User: Which surface of the target does this nanobody cover? The target is NADH dehydrogenase [ubiquinone] 1 alpha subcomplex subunit 2.

Target: MAGIRALGAGLKELRIHMCQKSPSSQGARDFMESFYVPLKQRNPELPILVRECSEIEPRLWARYGYGAETSVPLSNMNKESIMQKINEFASGPRMR

Starting nanobody: QVQLVESGGGLVQAGDSLRLSCAASGRTLSIFGRGWFRQALGKEREFVAVIDGFGRKAYYTDSVKGRFTISRDNAKNTVYLQMNSLKPEDTAVYYCARRMTIGGEDYSDPSEYGYWGQGTQVTVSS

A model of the two together, with the target as the first chain:
């Protein structure tokens, strides 16, 4: 498994936007197909909000307590790299 | 690309049952909720039922609660609407629709659905 795990209580919400058809969102669509269900099963209380939109570049947001939020583009990122990015967001402060 | 195809409509008498099917191409549809709207002649399209991508939670409009049951078969990428105790007011074209959001709460708003089938006619005579 590509690092599917419990993401910890510090992470309050994930949001993912992606395009339903564009090539740059293919990895995001692949992520949804392969990893969304097991990730949600391991994190049943974590809101993971997903939206398909036309003509957008895909993006991931993470919300933490006290108004803290970070985001990263997902354009042309494959599903394994997207899962790794989520694990990085869940591990707390960025190293760079 | 992604297509939704309804089947199972027809002409029945009040009190009868029908089972509608909504088959979809593409596995990515299975994680988004899929449901049913209906449109009677001269009326606006209205929400009937939706089931989430996991098959765990279903929502129904009040007029069909207890009579209609929505279910899904992920192996066939198909959603079903079992319609029991049909009434003449259930007469409509029934449309399958797939949500374009996960985690949203307004399951009855047609604008939250990104894919629609062509519709299947259900006619219930008295």
């Amino acid at each position: 498994m590509a690092g599917i795990r419990a993401l910890g209580a510090g992470l309050k919400e994930l949001r993912i936007h992606m395009c339903q058809k564009s090539p740059s969102s293919q990895g995001a669509r692949d992520f949804m197909e392969s990893f969304y269900v097991p990730l949600k099963q391991r994190n049943p209380e974590l809101p993971i909000l997903v939206r398909e939109c036309s003509e957008i570049e895909p993006r991931l947001w993470a919300r933490y307590g006290y108004g803290a939020e970070t985001s990263v583009p997902l354009s042309n990122m494959n599903k394994e790299s997207i899962m790794q990015k989520i694990n990085e967001f869940a591990s707390g402060p960025r190293m760079r | 690309q992604v297509q939704l195809v309804e089947s199972g409509g027809g002409l029945v008498q009040a009190g009868d049952s029908l089972r509608l099917s909504c088959a979809a191409s593409g596995r990515t549809l299975s994680i988004f909720g899929r449901g049913w709207f209906r449109q009677a002649l001269g009326k606006e399209r209205e929400f009937v039922a939706v089931i989430d991508g996991f098959g765990r939670k279903a929502y129904y409009t009040d007029s069909v609660k207890g009579r209609f049951t929505i279910s899904r078969d992920n192996a066939k990428n198909t959603v079903y609407l079992q319609m029991n105790s049909l009434k003449p007011e259930d007469t409509a074209v029934y449309y399958c629709a797939r949500r374009m959001t996960i985690g949203g709460e307004d399951y009855s708003d047609p604008s939250e659905y990104g894919y629609w089938g062509q519709g299947t006619q259900v006619t219930v005579s008295s």

Reply: It covers a helical face and the adjacent strands. The target's Met18, Met32, Tyr36, Val37 and Val50 form a hydrophobic patch, bordered by its charged Arg29, Asp30, Glu33, Lys40, Arg51 and Glu52. Numbering is sequential along each chain, with no antibody scheme.

Every structure and binding outcome here is predicted, and none is measured. Mutations are always in the binder, and each variant is compared with the parent, the best design so far.

User: What does Phe54Lys + Arg56Leu + Ile102Phe do?

Reply: It is far less likely to bind, by the model. In the parent, Phe54 of CDR2 rests on the target's Tyr36, Val37 and Lys40, and Ile102 of CDR3 on target Tyr36 and Val50. The variant has no reliable pose, so the cause is unresolved.

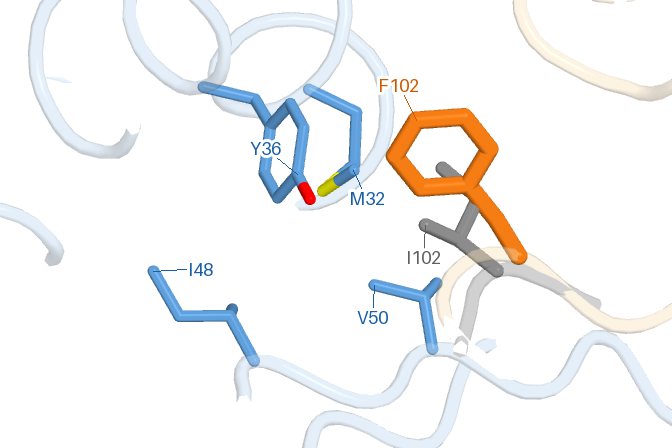
Ile102Phe near target Met32, Tyr36, Ile48 and Val50, with the old side chain gray, the new orange and the target blue. Here and below, any dashes link polar atoms that lie close in one sampled model; some don't hold up in repeat predictions, and the text doesn't count them.

User: And Phe54Tyr + Arg56Gly?

Reply: This outperforms the parent in silico and replaces it. Tyr54 keeps the ring's contacts and adds target Gln41, which binder Arg56 only grazes and Gly56 leaves alone. Binder Tyr115 also gains target Gln20. A hydroxyl may suit this polar rim, though neither mutation is isolated.

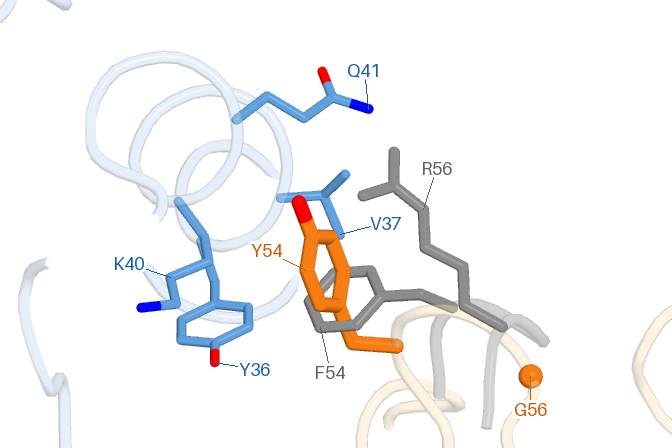
Phe54Tyr + Arg56Gly beside target Tyr36, Val37, Lys40 and Gln41.

User: How about Met100Tyr + Glu112Arg?

Reply: It is predicted to be harmless but no better, so the parent stays. Tyr100 keeps the backbone hydrogen bond to target Glu52 and adds packing against target Arg51, while Arg112 replaces a salt bridge to that arginine with a like charge. The effects may cancel.

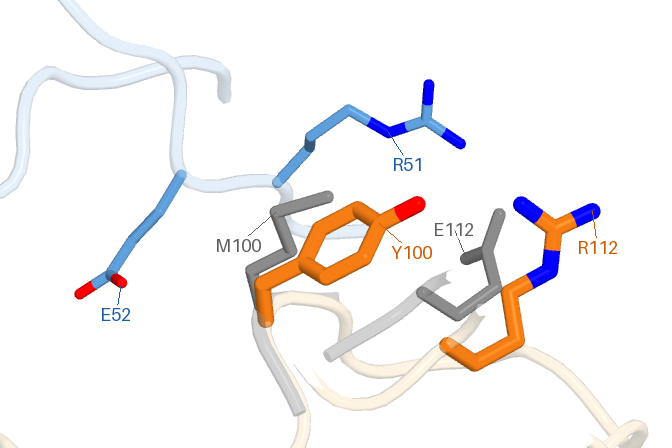
Met100Tyr + Glu112Arg beside target Arg51 and Glu52.

User: What happens with Leu29Lys + Tyr115Gly?

Reply: It underperforms in silico. Lys29 gives up leucine's packing against target Arg29, and Gly115 loses target Gln20 and Glu52. Binder Arg27 also loses its salt bridges to target Asp30 and Glu33, suggesting that CDR1 is unsettled.

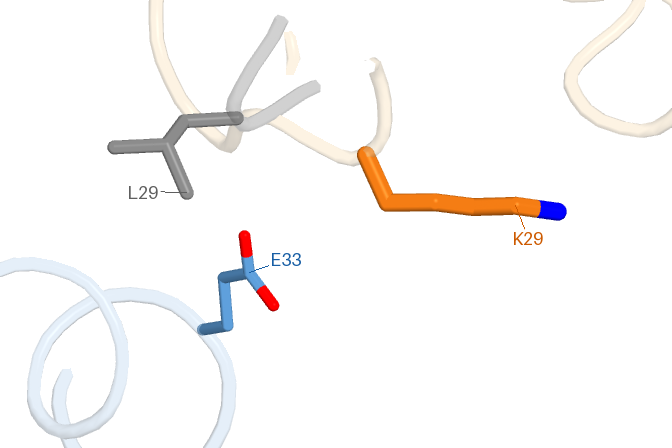
Leu29Lys near target Glu33, with the old binder laid onto the new pose.

User: And Ile31Val + Glu105Asp?

Reply: This variant is predicted to bind more tightly and becomes the parent. Val31 touches target Met32 and Tyr36 as isoleucine does, position 105 has no steady contact either way, and binder Tyr54 loses target Tyr36. The contacts do not explain the gain.

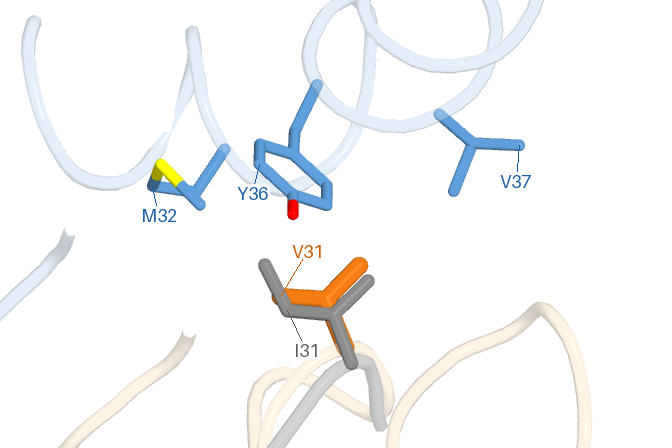
Ile31Val beside target Met32, Tyr36 and Val37.

User: What about Arg98Tyr + Ile102Trp?

Reply: The pair is predicted to be very harmful, leaving no dependable pose. Tyrosine cannot reproduce Arg98's salt bridge to target Glu52, and tryptophan may be too bulky for isoleucine's place against target Tyr36 and Val50.

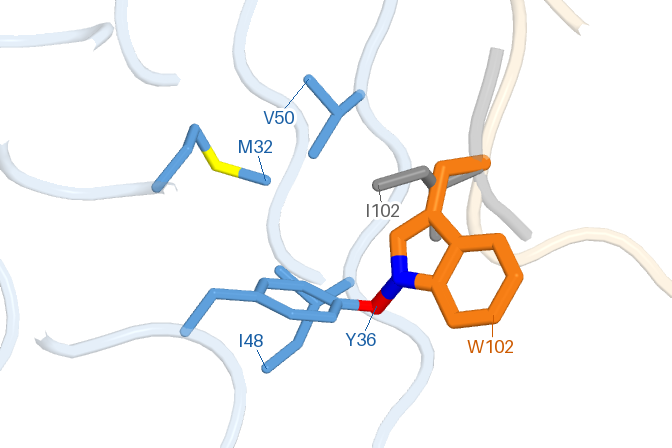
Ile102Trp among target Met32, Tyr36, Ile48 and Val50.

User: How does Arg27Ile + Leu29Ile + Ile102Val fare?

Reply: It is predicted to bind more weakly. Ile27 loses the salt bridges to target Asp30 and Glu33, whereas Ile29 adds target Met32 and Val102 keeps isoleucine's contacts. The missing charge is a plausible cause.

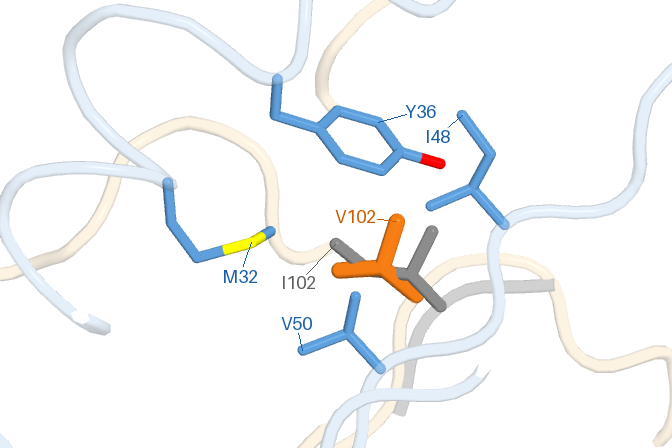
Ile102Val among target Met32, Tyr36, Ile48 and Val50.

User: And Leu29Gly + Phe32Leu?

Reply: It underperforms by a wide margin in silico. The parent's Phe32 spans target Met18, Val50 and Glu52, but leucine reaches only Glu52. Gly29 also loses target Arg29, so both smaller residues probably leave surface uncovered.

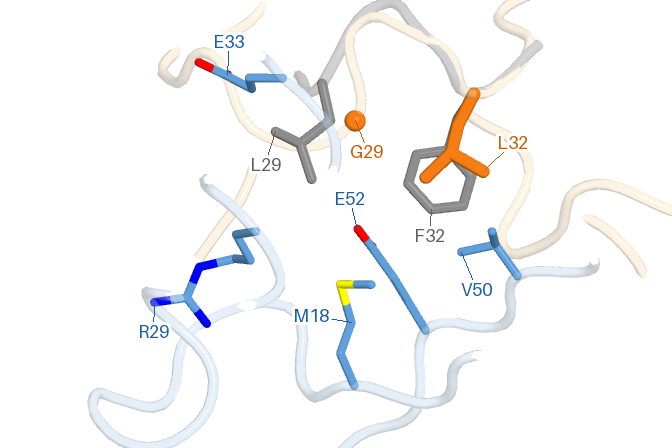
Leu29Gly + Phe32Leu near target Met18, Arg29, Glu33, Val50 and Glu52.

User: What of Val31Ile + Tyr54Phe + Ser108Asp?

Reply: By the model, it is less likely to bind. Ile31 loses target Tyr36, Phe54 leaves target Val37 and only brushes Lys40, and position 108 makes no steady contact. Restoring these starting residues at 31 and 54 may be the cost, though their shares are unknown.

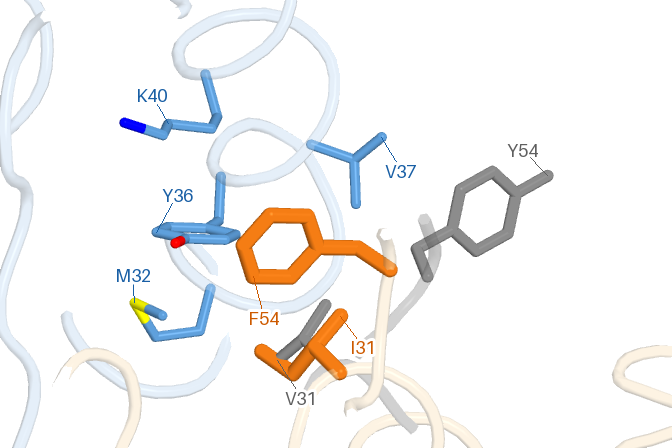
Val31Ile + Tyr54Phe beside target Met32, Tyr36, Val37 and Lys40.

User: And Arg27Phe + Phe32Leu + Thr101Tyr?

Reply: Much weaker binding is predicted. Phe27 still lies against target Arg29 but cannot form salt bridges, and Leu32 again misses target Met18 and Val50. Tyr101 keeps threonine's contact with target Arg51, so suspicion falls on the CDR1 mutations.

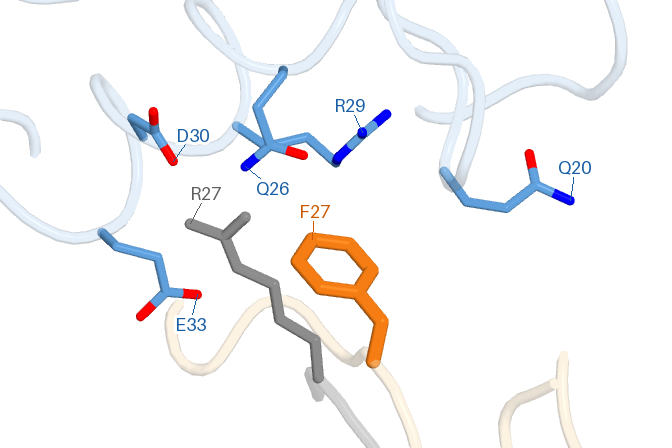
Arg27Phe near target Arg29, Asp30 and Glu33.

User: What does Arg27Ser + Arg98Tyr give?

Reply: It underperforms heavily in silico. Ser27 only grazes target Gln20, and Tyr98 has no lasting contact. The arginines' salt bridges to target Asp30, Glu33 and Glu52 all disappear, which probably leaves those acids poorly matched.

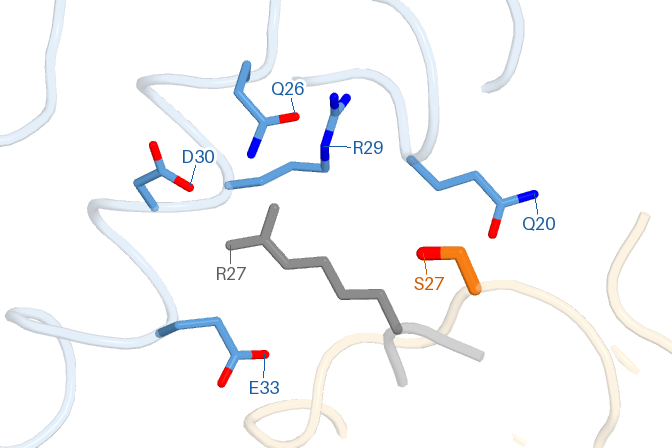
Arg27Ser near target Gln20, Arg29, Asp30 and Glu33.

User: And Arg27Ile + Phe32His?

Reply: The model makes this far less likely to bind. His32 hydrogen-bonds to target Glu52 but gives up the packing on target Met18 and Val50, while Ile27 forfeits the salt bridges. A polar ring seems a poor fit for that hydrophobic spot.

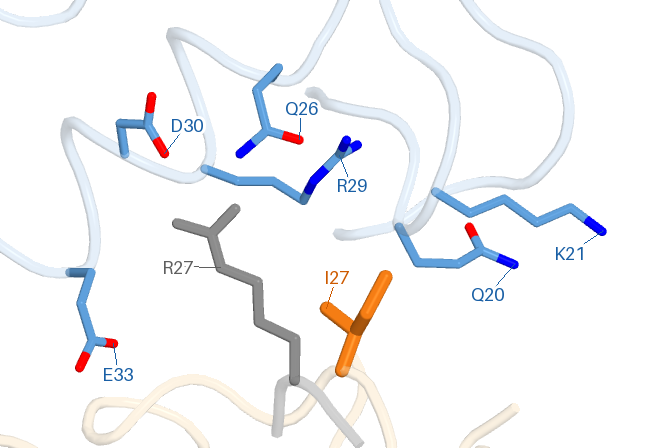
Arg27Ile near target Gln20, Lys21, Asp30 and Glu33.

User: How about Leu29Met + Tyr115Ser?

Reply: It is predicted to be harmful. Met29 reaches further than leucine, adding target Met18, Met32, Glu33 and Glu52. However, binder Phe32 loses target Met18, and Ser115 loses tyrosine's hydrogen bond to target Glu52. Methionine may be competing with its neighbour for the same surface.

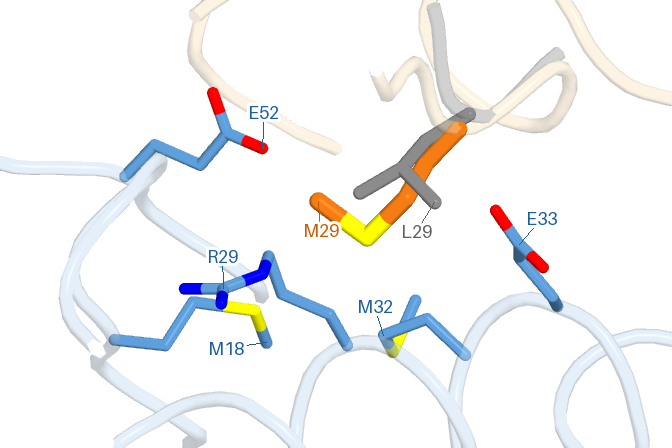
Leu29Met among target Met18, Arg29, Met32, Glu33 and Glu52.

User: What happens with Arg27Ser + Gly103Glu?

Reply: It performs about the same in silico, and the parent stays. Ser27 loses the salt bridges. Where Gly103 only grazes target Leu49, Glu103 forms a salt bridge with target Lys40, packs against Pro47 and Ile48, and hydrogen-bonds to the latter's backbone. This may offset the loss.

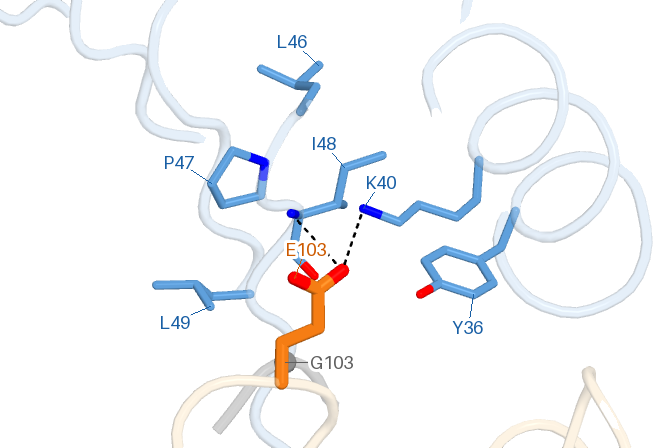
Gly103Glu beside target Lys40, Pro47, Ile48 and Leu49.

User: And Arg27Gly + Gly103Asp?

Reply: This one is predicted to bind far more weakly. Arg27's salt bridges go again, and Asp103 also reaches target Lys40 and the Ile48 backbone, so contacts hardly explain the difference from the previous variant. Glycine may loosen CDR1, or the shorter acid may fit less comfortably.

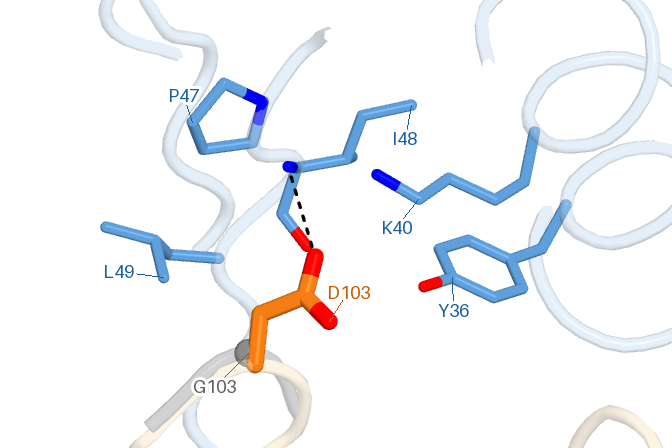
Gly103Asp beside target Lys40, Ile48 and Leu49.

User: What about Leu29His + Ile102Asp?

Reply: It is much less likely to bind, by the model, and has no trustworthy pose. Aspartate would put a charge against target Tyr36 and Val50, where shedding water is probably costly. Replacing the leucine that rests on target Arg29 may contribute too.

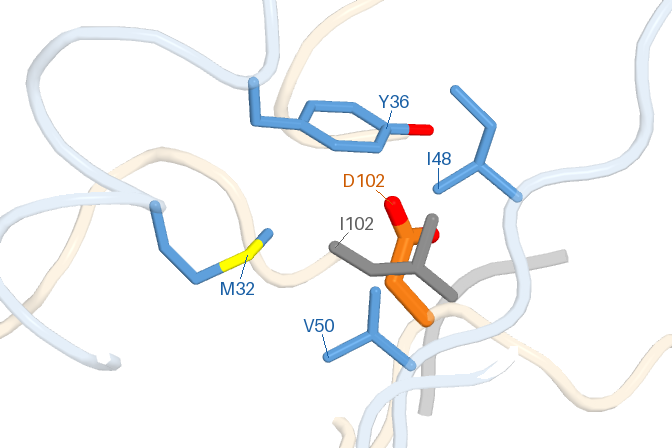
Ile102Asp near target Met32, Tyr36, Ile48 and Val50, with the variant laid onto the parent's pose.

User: And Phe32Ile + Glu112Thr?

Reply: These are predicted to be very harmful together. Ile32 misses target Met18 and Val50, Thr112 loses the salt bridge to target Arg51, and binder Arg27 loses its bridges too. Hydrophobicity without the ring's reach seems insufficient at 32, though that mutation is not isolated.

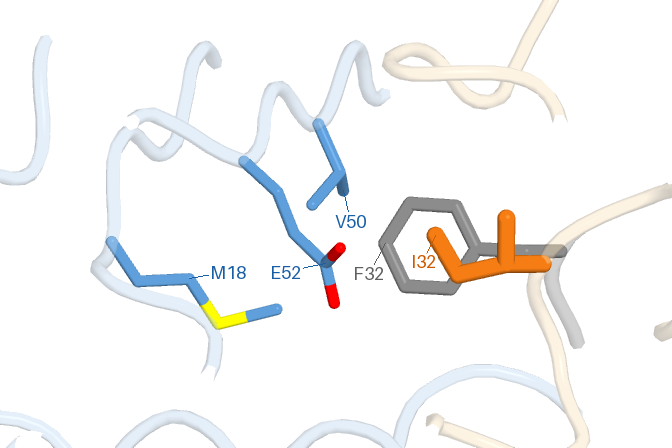
Phe32Ile beside target Met18, Val50 and Glu52.

User: How does Met100Asn + Thr101Val + Gly104Ser do?

Reply: It outperforms the parent in silico and is carried forward. Asn100 keeps the backbone hydrogen bond to target Glu52 and adds packing there, although binder Tyr115 loses its bond to that residue. Val101 meets target Arg51 as threonine does, and position 104 remains without steady contact. A closer fit along the strand may help, but no single mutation can be credited.

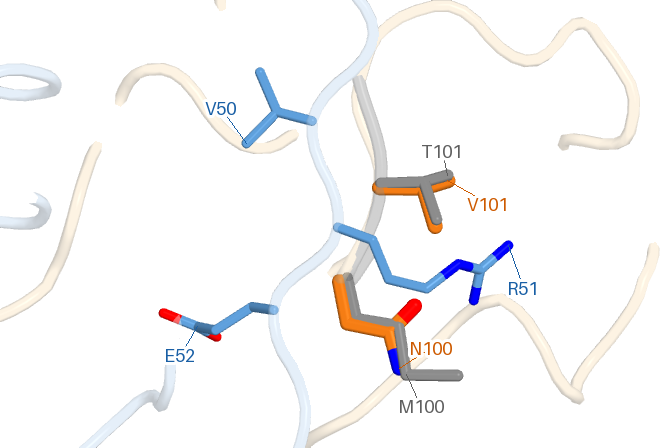
Met100Asn + Thr101Val along target Val50, Arg51 and Glu52.

User: Which design is best overall?

Reply: It is that last variant: QVQLVESGGGLVQAGDSLRLSCAASGRTLSVFGRGWFRQALGKEREFVAVIDGYGGKAYYTDSVKGRFTISRDNAKNTVYLQMNSLKPEDTAVYYCARRNVIGSDDYSDPSEYGYWGQGTQVTVSS

It carries Ile31Val + Phe54Tyr + Arg56Gly + Met100Asn + Thr101Val + Gly104Ser + Glu105Asp. It far outperforms the start in silico, with a confidently predicted interface.

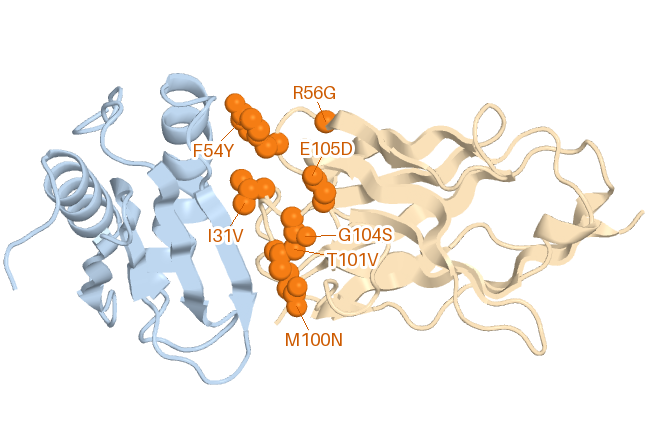
The final complex, with the target pale blue, the binder pale orange and side chains that differ from the start as orange spheres.

User: What does this target want from a binder?

Reply: The predictions favor a closely fitted hydrophobic centre: binder Phe32 on target Met18 and Val50, binder Val31 on target Met32 and Tyr36, and binder Ile102 on target Tyr36 and Val50. Binder Tyr54 covers the target helix from Tyr36 to Gln41, while binder positions 100 and 102 pair their backbones with the target strand at Glu52 and Val50.

Around that centre they favor complementary charges, with binder Arg27 facing target Asp30 and Glu33, and binder Arg98 facing target Glu52. They also favor keeping binder Leu29 and Tyr115 against target Arg29 and Gln20. A binder Glu103 reaching target Lys40 may make up for losing Arg27.

Since mutations always come in groups here, the cautions are inferences. The predictions disfavor smaller or polar residues at binder position 32, bulky rings or a charge at 102, small residues at 115, and removing either arginine without a compensating contact.